Scientist: The target is the Fe-S protein assembly co-chaperone HscB from Hydrogenophaga sp.: MNLLSNDFDIFAVPAQFELDRAALDERWKDLQREAHPDRFTTADALAQRQAMQWSVRINEAYQRLKDPLKRAAYLCELNGAPIQAENNTAMPAAFLMQQMQWREDLEEARNMEELERMADDVAQTRRDMLAGLQRTADEARNFPELARQVRALMFVERFARDVENRLDQLGQ

The starting minibinder has 63 residues: MISKEEEERIREIIEDILEDFKAFIIILIREYKNNDDMSKEEFEEILERIIKFFLKALKKIIQ

What is the site like?

Colleague: It is mostly helical. The target offers nonpolar Met91, Ala93, Leu96, Met97, Met100 and Phe155, alongside charged residues including Arg103, Glu104, Glu107 and Arg158. All structures and binding effects here are computed, not measured. The starting design, for which no reliable pose is predicted, is our first template, and a mutant replaces the template only by outranking it.

Scientist: Is F54Y, in the binder's second helix, an improvement?

Colleague: Yes, a predicted improvement, and it becomes the template. The binder now has a defined pose, with its Tyr54 hydrogen bonding to target Arg103. The swap adds only a hydroxyl, which plausibly helps fix the binder's position.

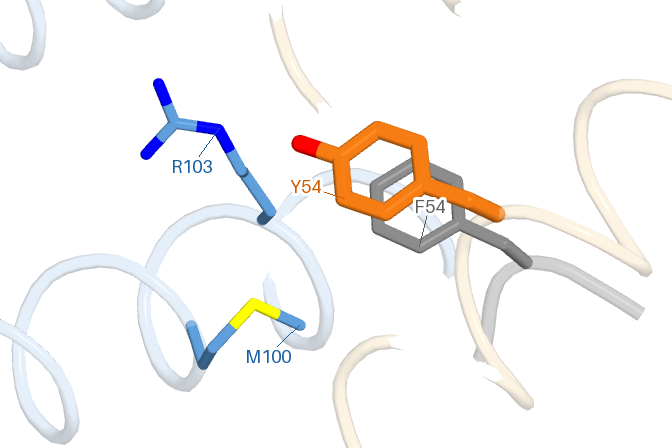
F54Y beside target Met100 and Arg103, with the old side chain gray, the new one orange and target residues blue. These views use one predicted model apiece and draw its polar contacts as dashes; the text follows the consensus of the predictions, so the two can differ.

Scientist: Characterise the effect of F24M, in the first helix.

Colleague: Unfavourable: predicted binding suffers. Binder Phe24 nestles among target Leu96, Gln99, Met100, Arg103 and Phe155. Methionine loses Gln99 and Arg103, probably because it lacks the ring's breadth. New contacts between binder Glu31 and target Ala93 do not compensate.

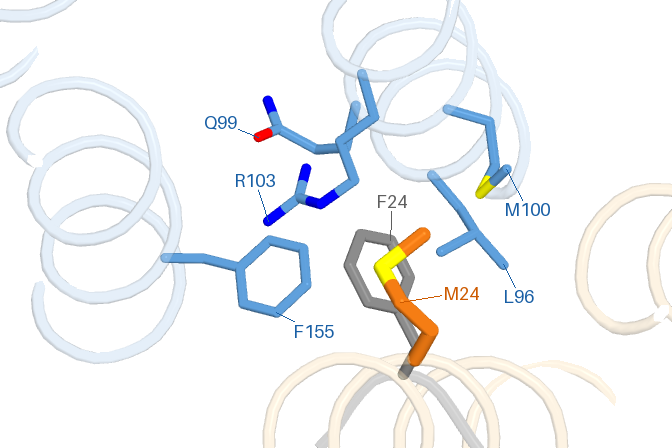
F24M with target Leu96, Gln99, Met100, Arg103 and Phe155.

Scientist: Does the design bind better with E42Q, in the second helix?

Colleague: No, it is predicted to bind about the same. Either side chain only grazes target Ala93, so the charge seems to matter little. Binder Glu31 gains contact with target Ala90, without evident benefit.

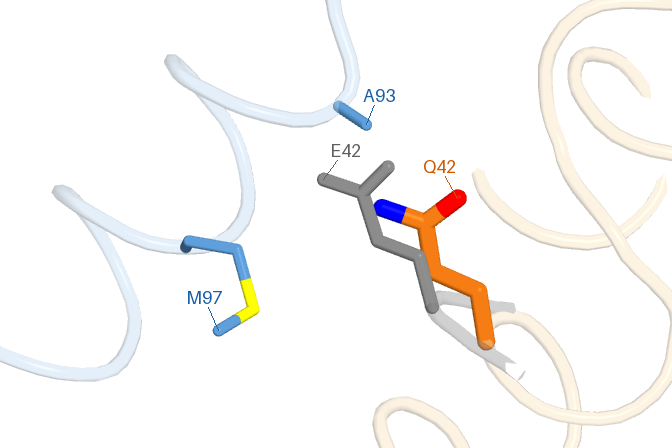
E42Q with target Ala93 and Met97.

Scientist: Up, down or flat: how does Y54M affect binding?

Colleague: Sharply down, in the prediction. Methionine cannot reproduce the tyrosine's hydrogen bond to target Arg103, and the pose becomes uncertain. Phenylalanine also fell short here, which suggests the hydroxyl matters.

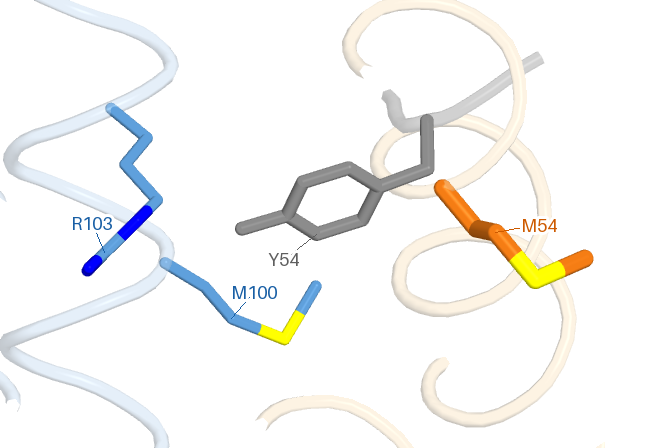
Y54M with target Met100 and Arg103.

Scientist: How does D20R, in the first helix, rank against the template?

Colleague: Below it in predicted binding. Binder Asp20 forms salt bridges with target Arg103 and Arg158. Arginine would turn that attraction into repulsion, which may be why no dependable pose emerges.

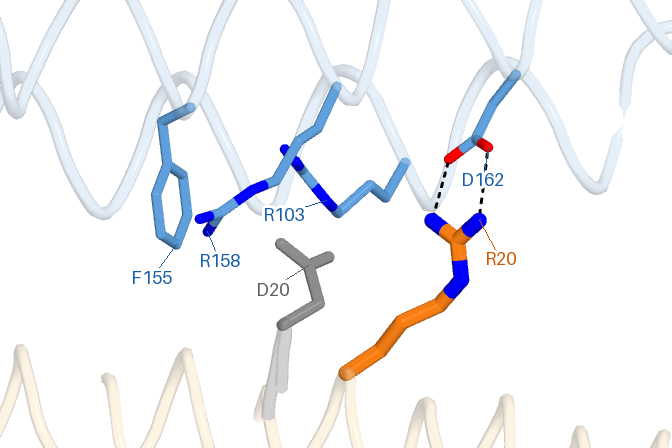
D20R with target Arg103, Phe155, Arg158 and Asp162.

Scientist: Does F24Y represent an improvement?

Colleague: No, a large predicted regression, with no settled pose. The binder's Phe24 lies against target Leu96, Met100 and Phe155, where an added hydroxyl may lack room or a hydrogen bonding partner.

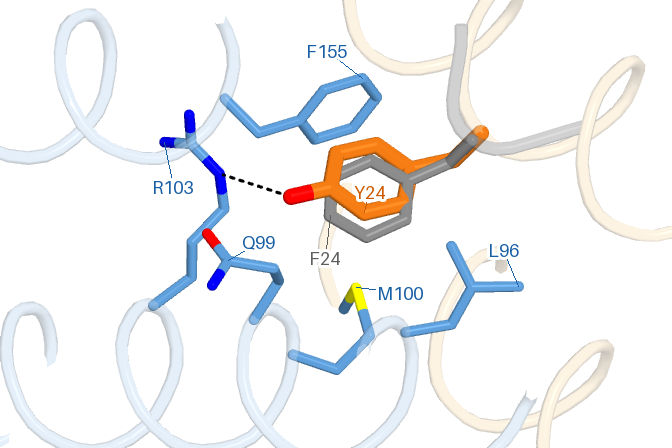
F24Y with target Leu96, Gln99, Met100, Arg103 and Phe155.

Scientist: What is the effect of K60Y, near the end of the second helix?

Colleague: Neutral: modelled binding is essentially unaltered. Binder Lys60's salt bridge to target Glu107 disappears, and tyrosine finds no lasting partner. However, binder Lys56 takes up the bridge, which probably covers the loss.

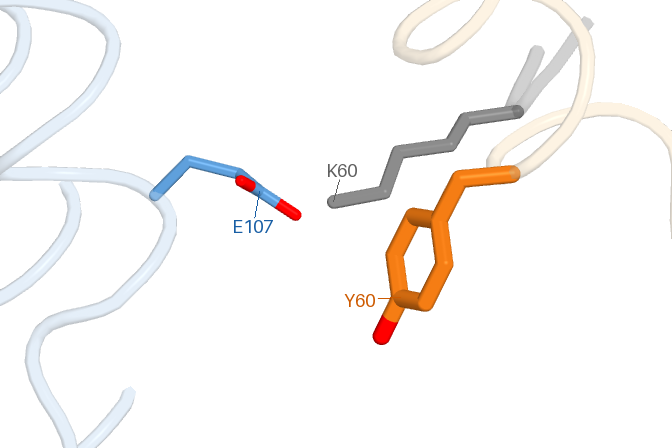
K60Y with target Glu107.

Scientist: Is binding better with I50Y, in the same helix?

Colleague: No, it is predicted to be far worse. Binder Ile50 rests against target Met100, a good nonpolar match. With tyrosine the binder cannot be placed reliably, perhaps because the larger side chain crowds the interface.

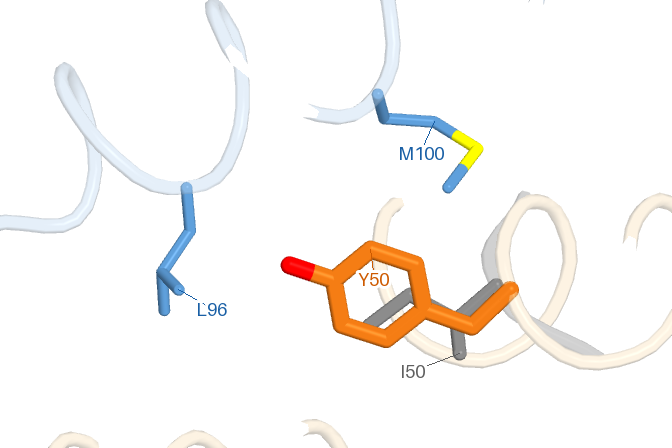
I50Y with target Leu96 and Met100.

Scientist: Up, down or flat for F24G?

Colleague: Predicted binding goes far down, and the pose is unresolved. Glycine removes the whole side chain that lay among target Leu96, Met100 and Phe155, and its flexibility may also loosen the binder's helix.

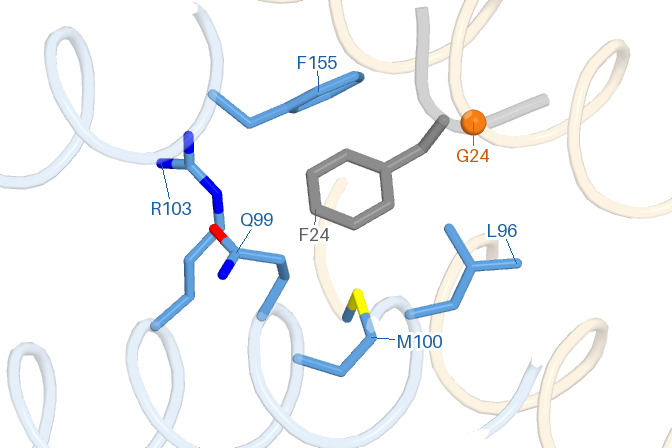
F24G with target Leu96, Gln99, Met100, Arg103 and Phe155.

Scientist: Where does F24Y+I27L rank?

Colleague: Far below the template in the prediction, without a clear pose. Binder Ile27, a turn along from Phe24, touches target Met91, Leu96 and Phe155. F24Y alone already has a similar result, so the leucine's effect cannot be read from this mutant.

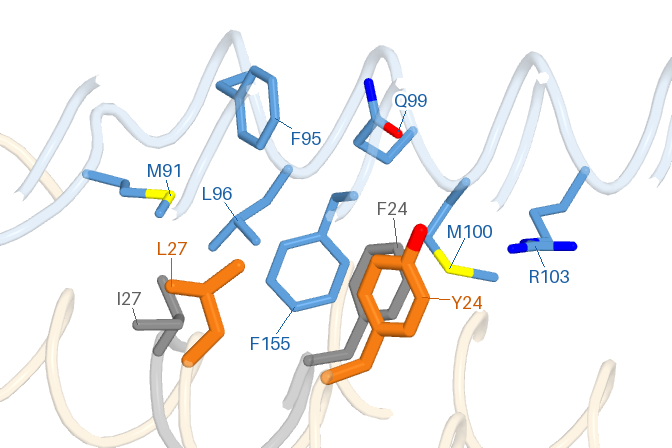
F24Y+I27L with target residues including Met91, Leu96, Met100 and Phe155.

Scientist: Is L28Y, in the first helix, an improvement?

Colleague: No, a predicted regression. Both side chains contact target Leu96, while target Ala93 trades its contact with binder Met38 for one with binder Glu31. The bulkier ring may shift the fit, but the contacts offer no clear explanation.

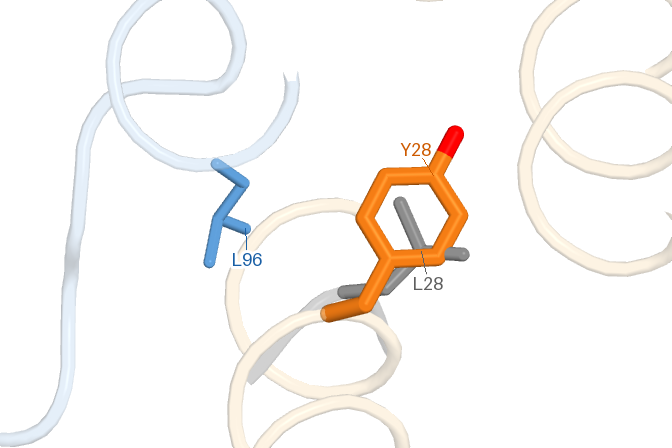
L28Y with target Leu96.

Scientist: Characterise F53A, in the second helix.

Colleague: Very unfavourable: computed binding suffers greatly. Binder Phe53 spreads across target Met100, Arg103 and Glu104; even charged residues have carbon stretches that a ring can lie on. Alanine is probably too small to cover them, and no trustworthy pose remains.

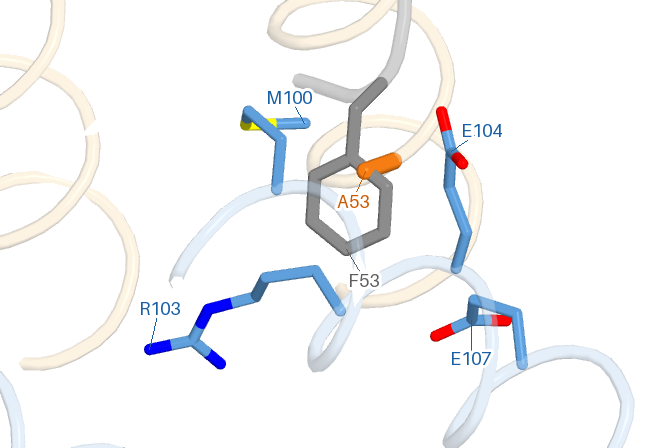
F53A with target Met100, Arg103, Glu104 and Glu107.

Scientist: Does the design bind better with R49Y, a turn earlier?

Colleague: No, worse, as modelled. Binder Arg49 hydrogen bonds to target Gln101 and forms a salt bridge with Glu104. Tyrosine instead touches target Met97 and Met100 and hydrogen bonds to Glu104, while binder Tyr54 also gains contact with Met100. The extra packing apparently cannot replace the arginine's polar interactions.

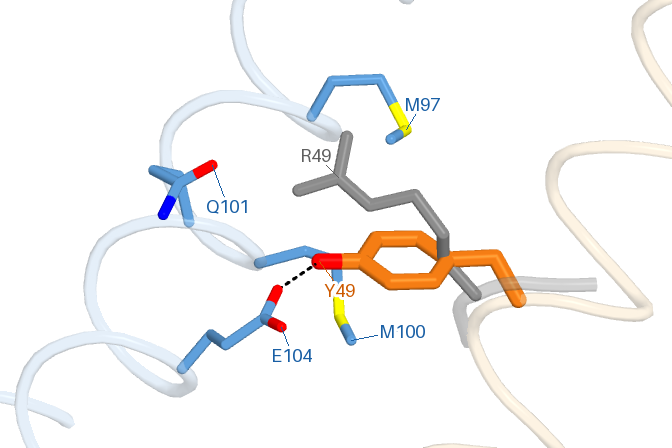
R49Y with target Met97, Met100, Gln101 and Glu104.

Scientist: Does F24V+E31Q, both in the first helix, send binding up, down or neither?

Colleague: Steeply down in the prediction, leaving no convincing pose. Valine has much less reach than the binder's Phe24, and binder Glu31 had touched target Met91 and hydrogen bonded to its backbone. Neither swap is isolated, though other changes at position 24 make valine a suspect.

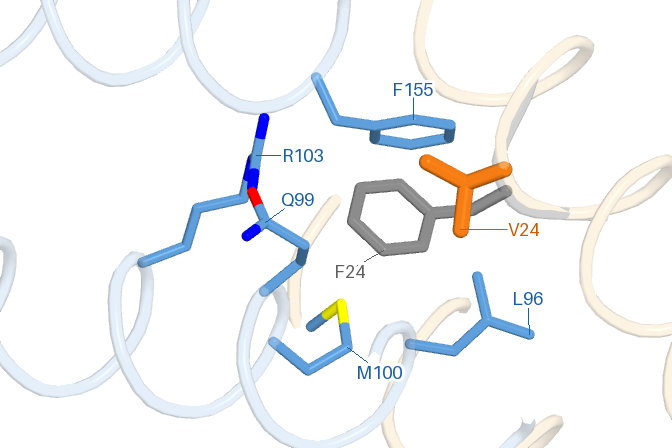
F24V laid onto the template's pose, with target Leu96, Gln99, Met100, Arg103 and Phe155.

Scientist: How should E19L+R49E be ranked?

Colleague: Far below the template in expected binding, with its placement uncertain. Binder Glu19, in the first helix, only brushes target Arg158, whereas R49E puts a negative charge where arginine paired with target Glu104. Repulsion there is plausible, but the swaps' effects cannot be separated.

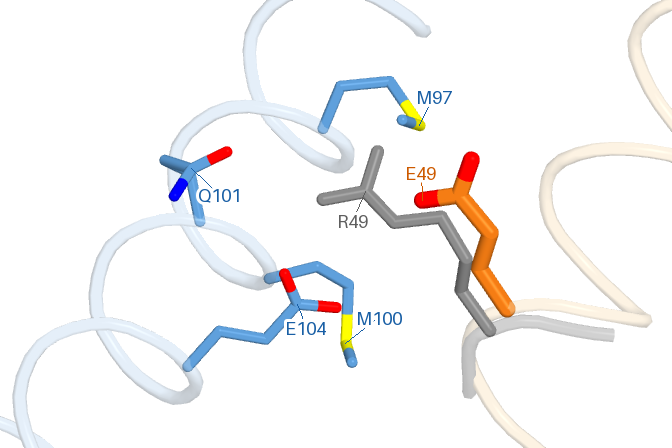
R49E with target Met97, Met100, Gln101 and Glu104.

Scientist: Does M38R, in the binder's connecting loop, bring an improvement?

Colleague: No, a predicted regression. Methionine sits against target Ala93, which arginine hardly touches, and binder Glu31 loses its packing and backbone hydrogen bond with target Met91. A charged group seems ill suited to this small nonpolar contact.

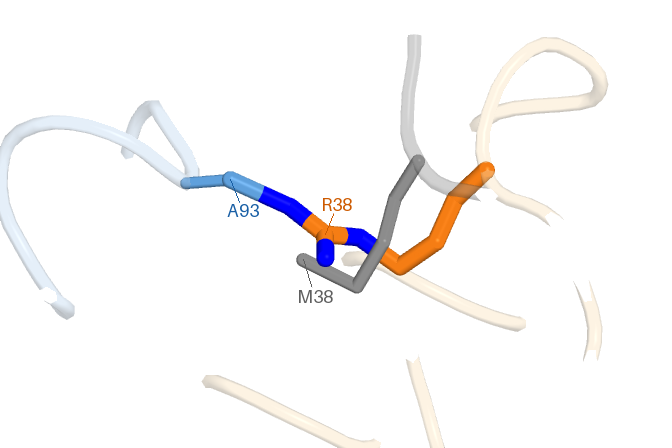
M38R with target Ala93.

Scientist: How would you characterise F24T?

Colleague: Strongly unfavourable for predicted binding, with no well-defined pose. Threonine is short, polar and a poor helix former, so it probably cannot stand in for the ring against target Leu96, Met100 and Phe155.

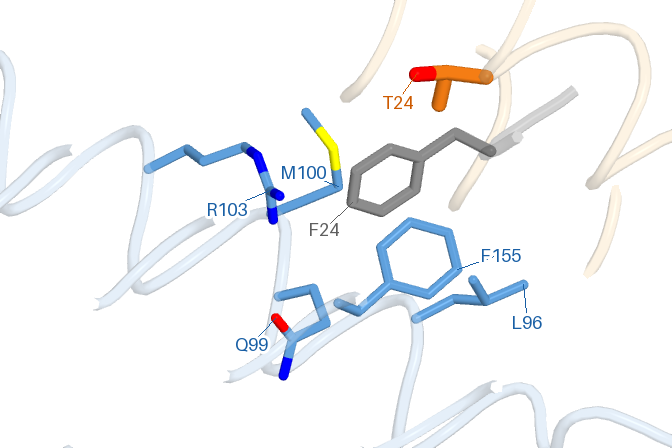
F24T with target Leu96, Gln99, Met100, Arg103 and Phe155.

Scientist: Is binding better with I27Y+E45K, one swap in each helix?

Colleague: Yes, it is predicted to be far better, and both swaps join F54Y in the template. Binder Tyr27 keeps isoleucine's contacts with target Met91, Leu96 and Phe155 and also reaches Arg151. Binder position 45 has no persistent target contact before or after. The ring's reach is an attractive explanation, but the charge reversal could act indirectly, so the credit belongs to the pair.

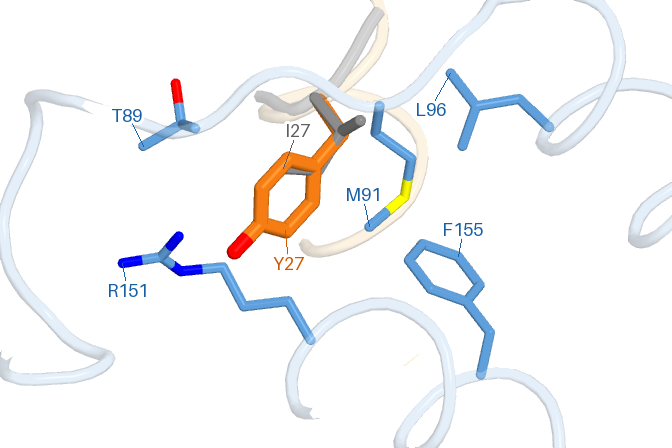
I27Y with target Thr89, Met91, Leu96, Arg151 and Phe155.

Scientist: How does I46H, in the second helix, rank against this template?

Colleague: Above it in predicted binding, so it is kept. Histidine contacts target Met97, as isoleucine did, while Met97 gains contact with binder Ile50 and loses it with binder Arg49. That suggests local repacking, though it does not clearly explain the gain.

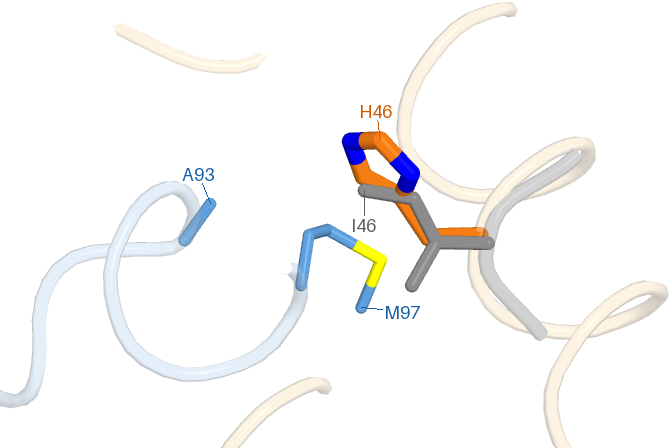
I46H with target Ala93 and Met97.

Scientist: Which design is best overall?

Colleague: The one carrying I27Y+E45K+I46H+F54Y, which has a confidently modelled interface and ranks far above the start in predicted binding: MISKEEEERIREIIEDILEDFKAFIIYLIREYKNNDDMSKEEFEKHLERIIKFYLKALKKIIQ

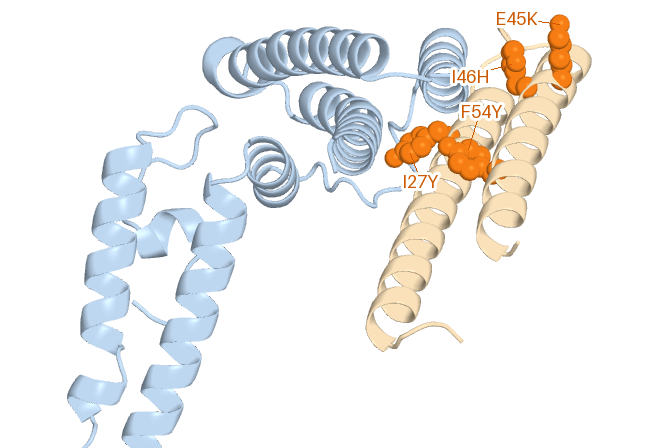
The final complex, with the target pale blue, the binder pale orange and side chains that differ from the start as orange spheres.

Scientist: What does this target want from a binder?

Colleague: The predictions favour closely fitted rings over the target's Leu96, Met100 and Phe155. On the binder, that means Phe24, which outranks every replacement tried, together with Phe53 and Tyr54. In the final model Tyr54 lies against target Met100 without its earlier hydrogen bond, so that bond may not be its whole value. Binder Tyr27 is favoured together with Lys45, as is His46 beside target Met97, while binder Leu28, Met38 and Ile50 are best left alone on this evidence.

Around that core, they favour complementary charges: binder Asp20 facing target Arg103 and Arg158, and binder Arg49 facing target Glu104. The final model also pairs binder Asp16 with target Arg161 and binder Glu31 with the backbone of target Met91. Binder positions 42 and 60 tolerate the swaps tried. The changes to avoid, as predicted, are reversing the charges at binder positions 20 and 49, removing the central rings, putting arginine at 38, and introducing tyrosine at 24, 28, 49 or 50.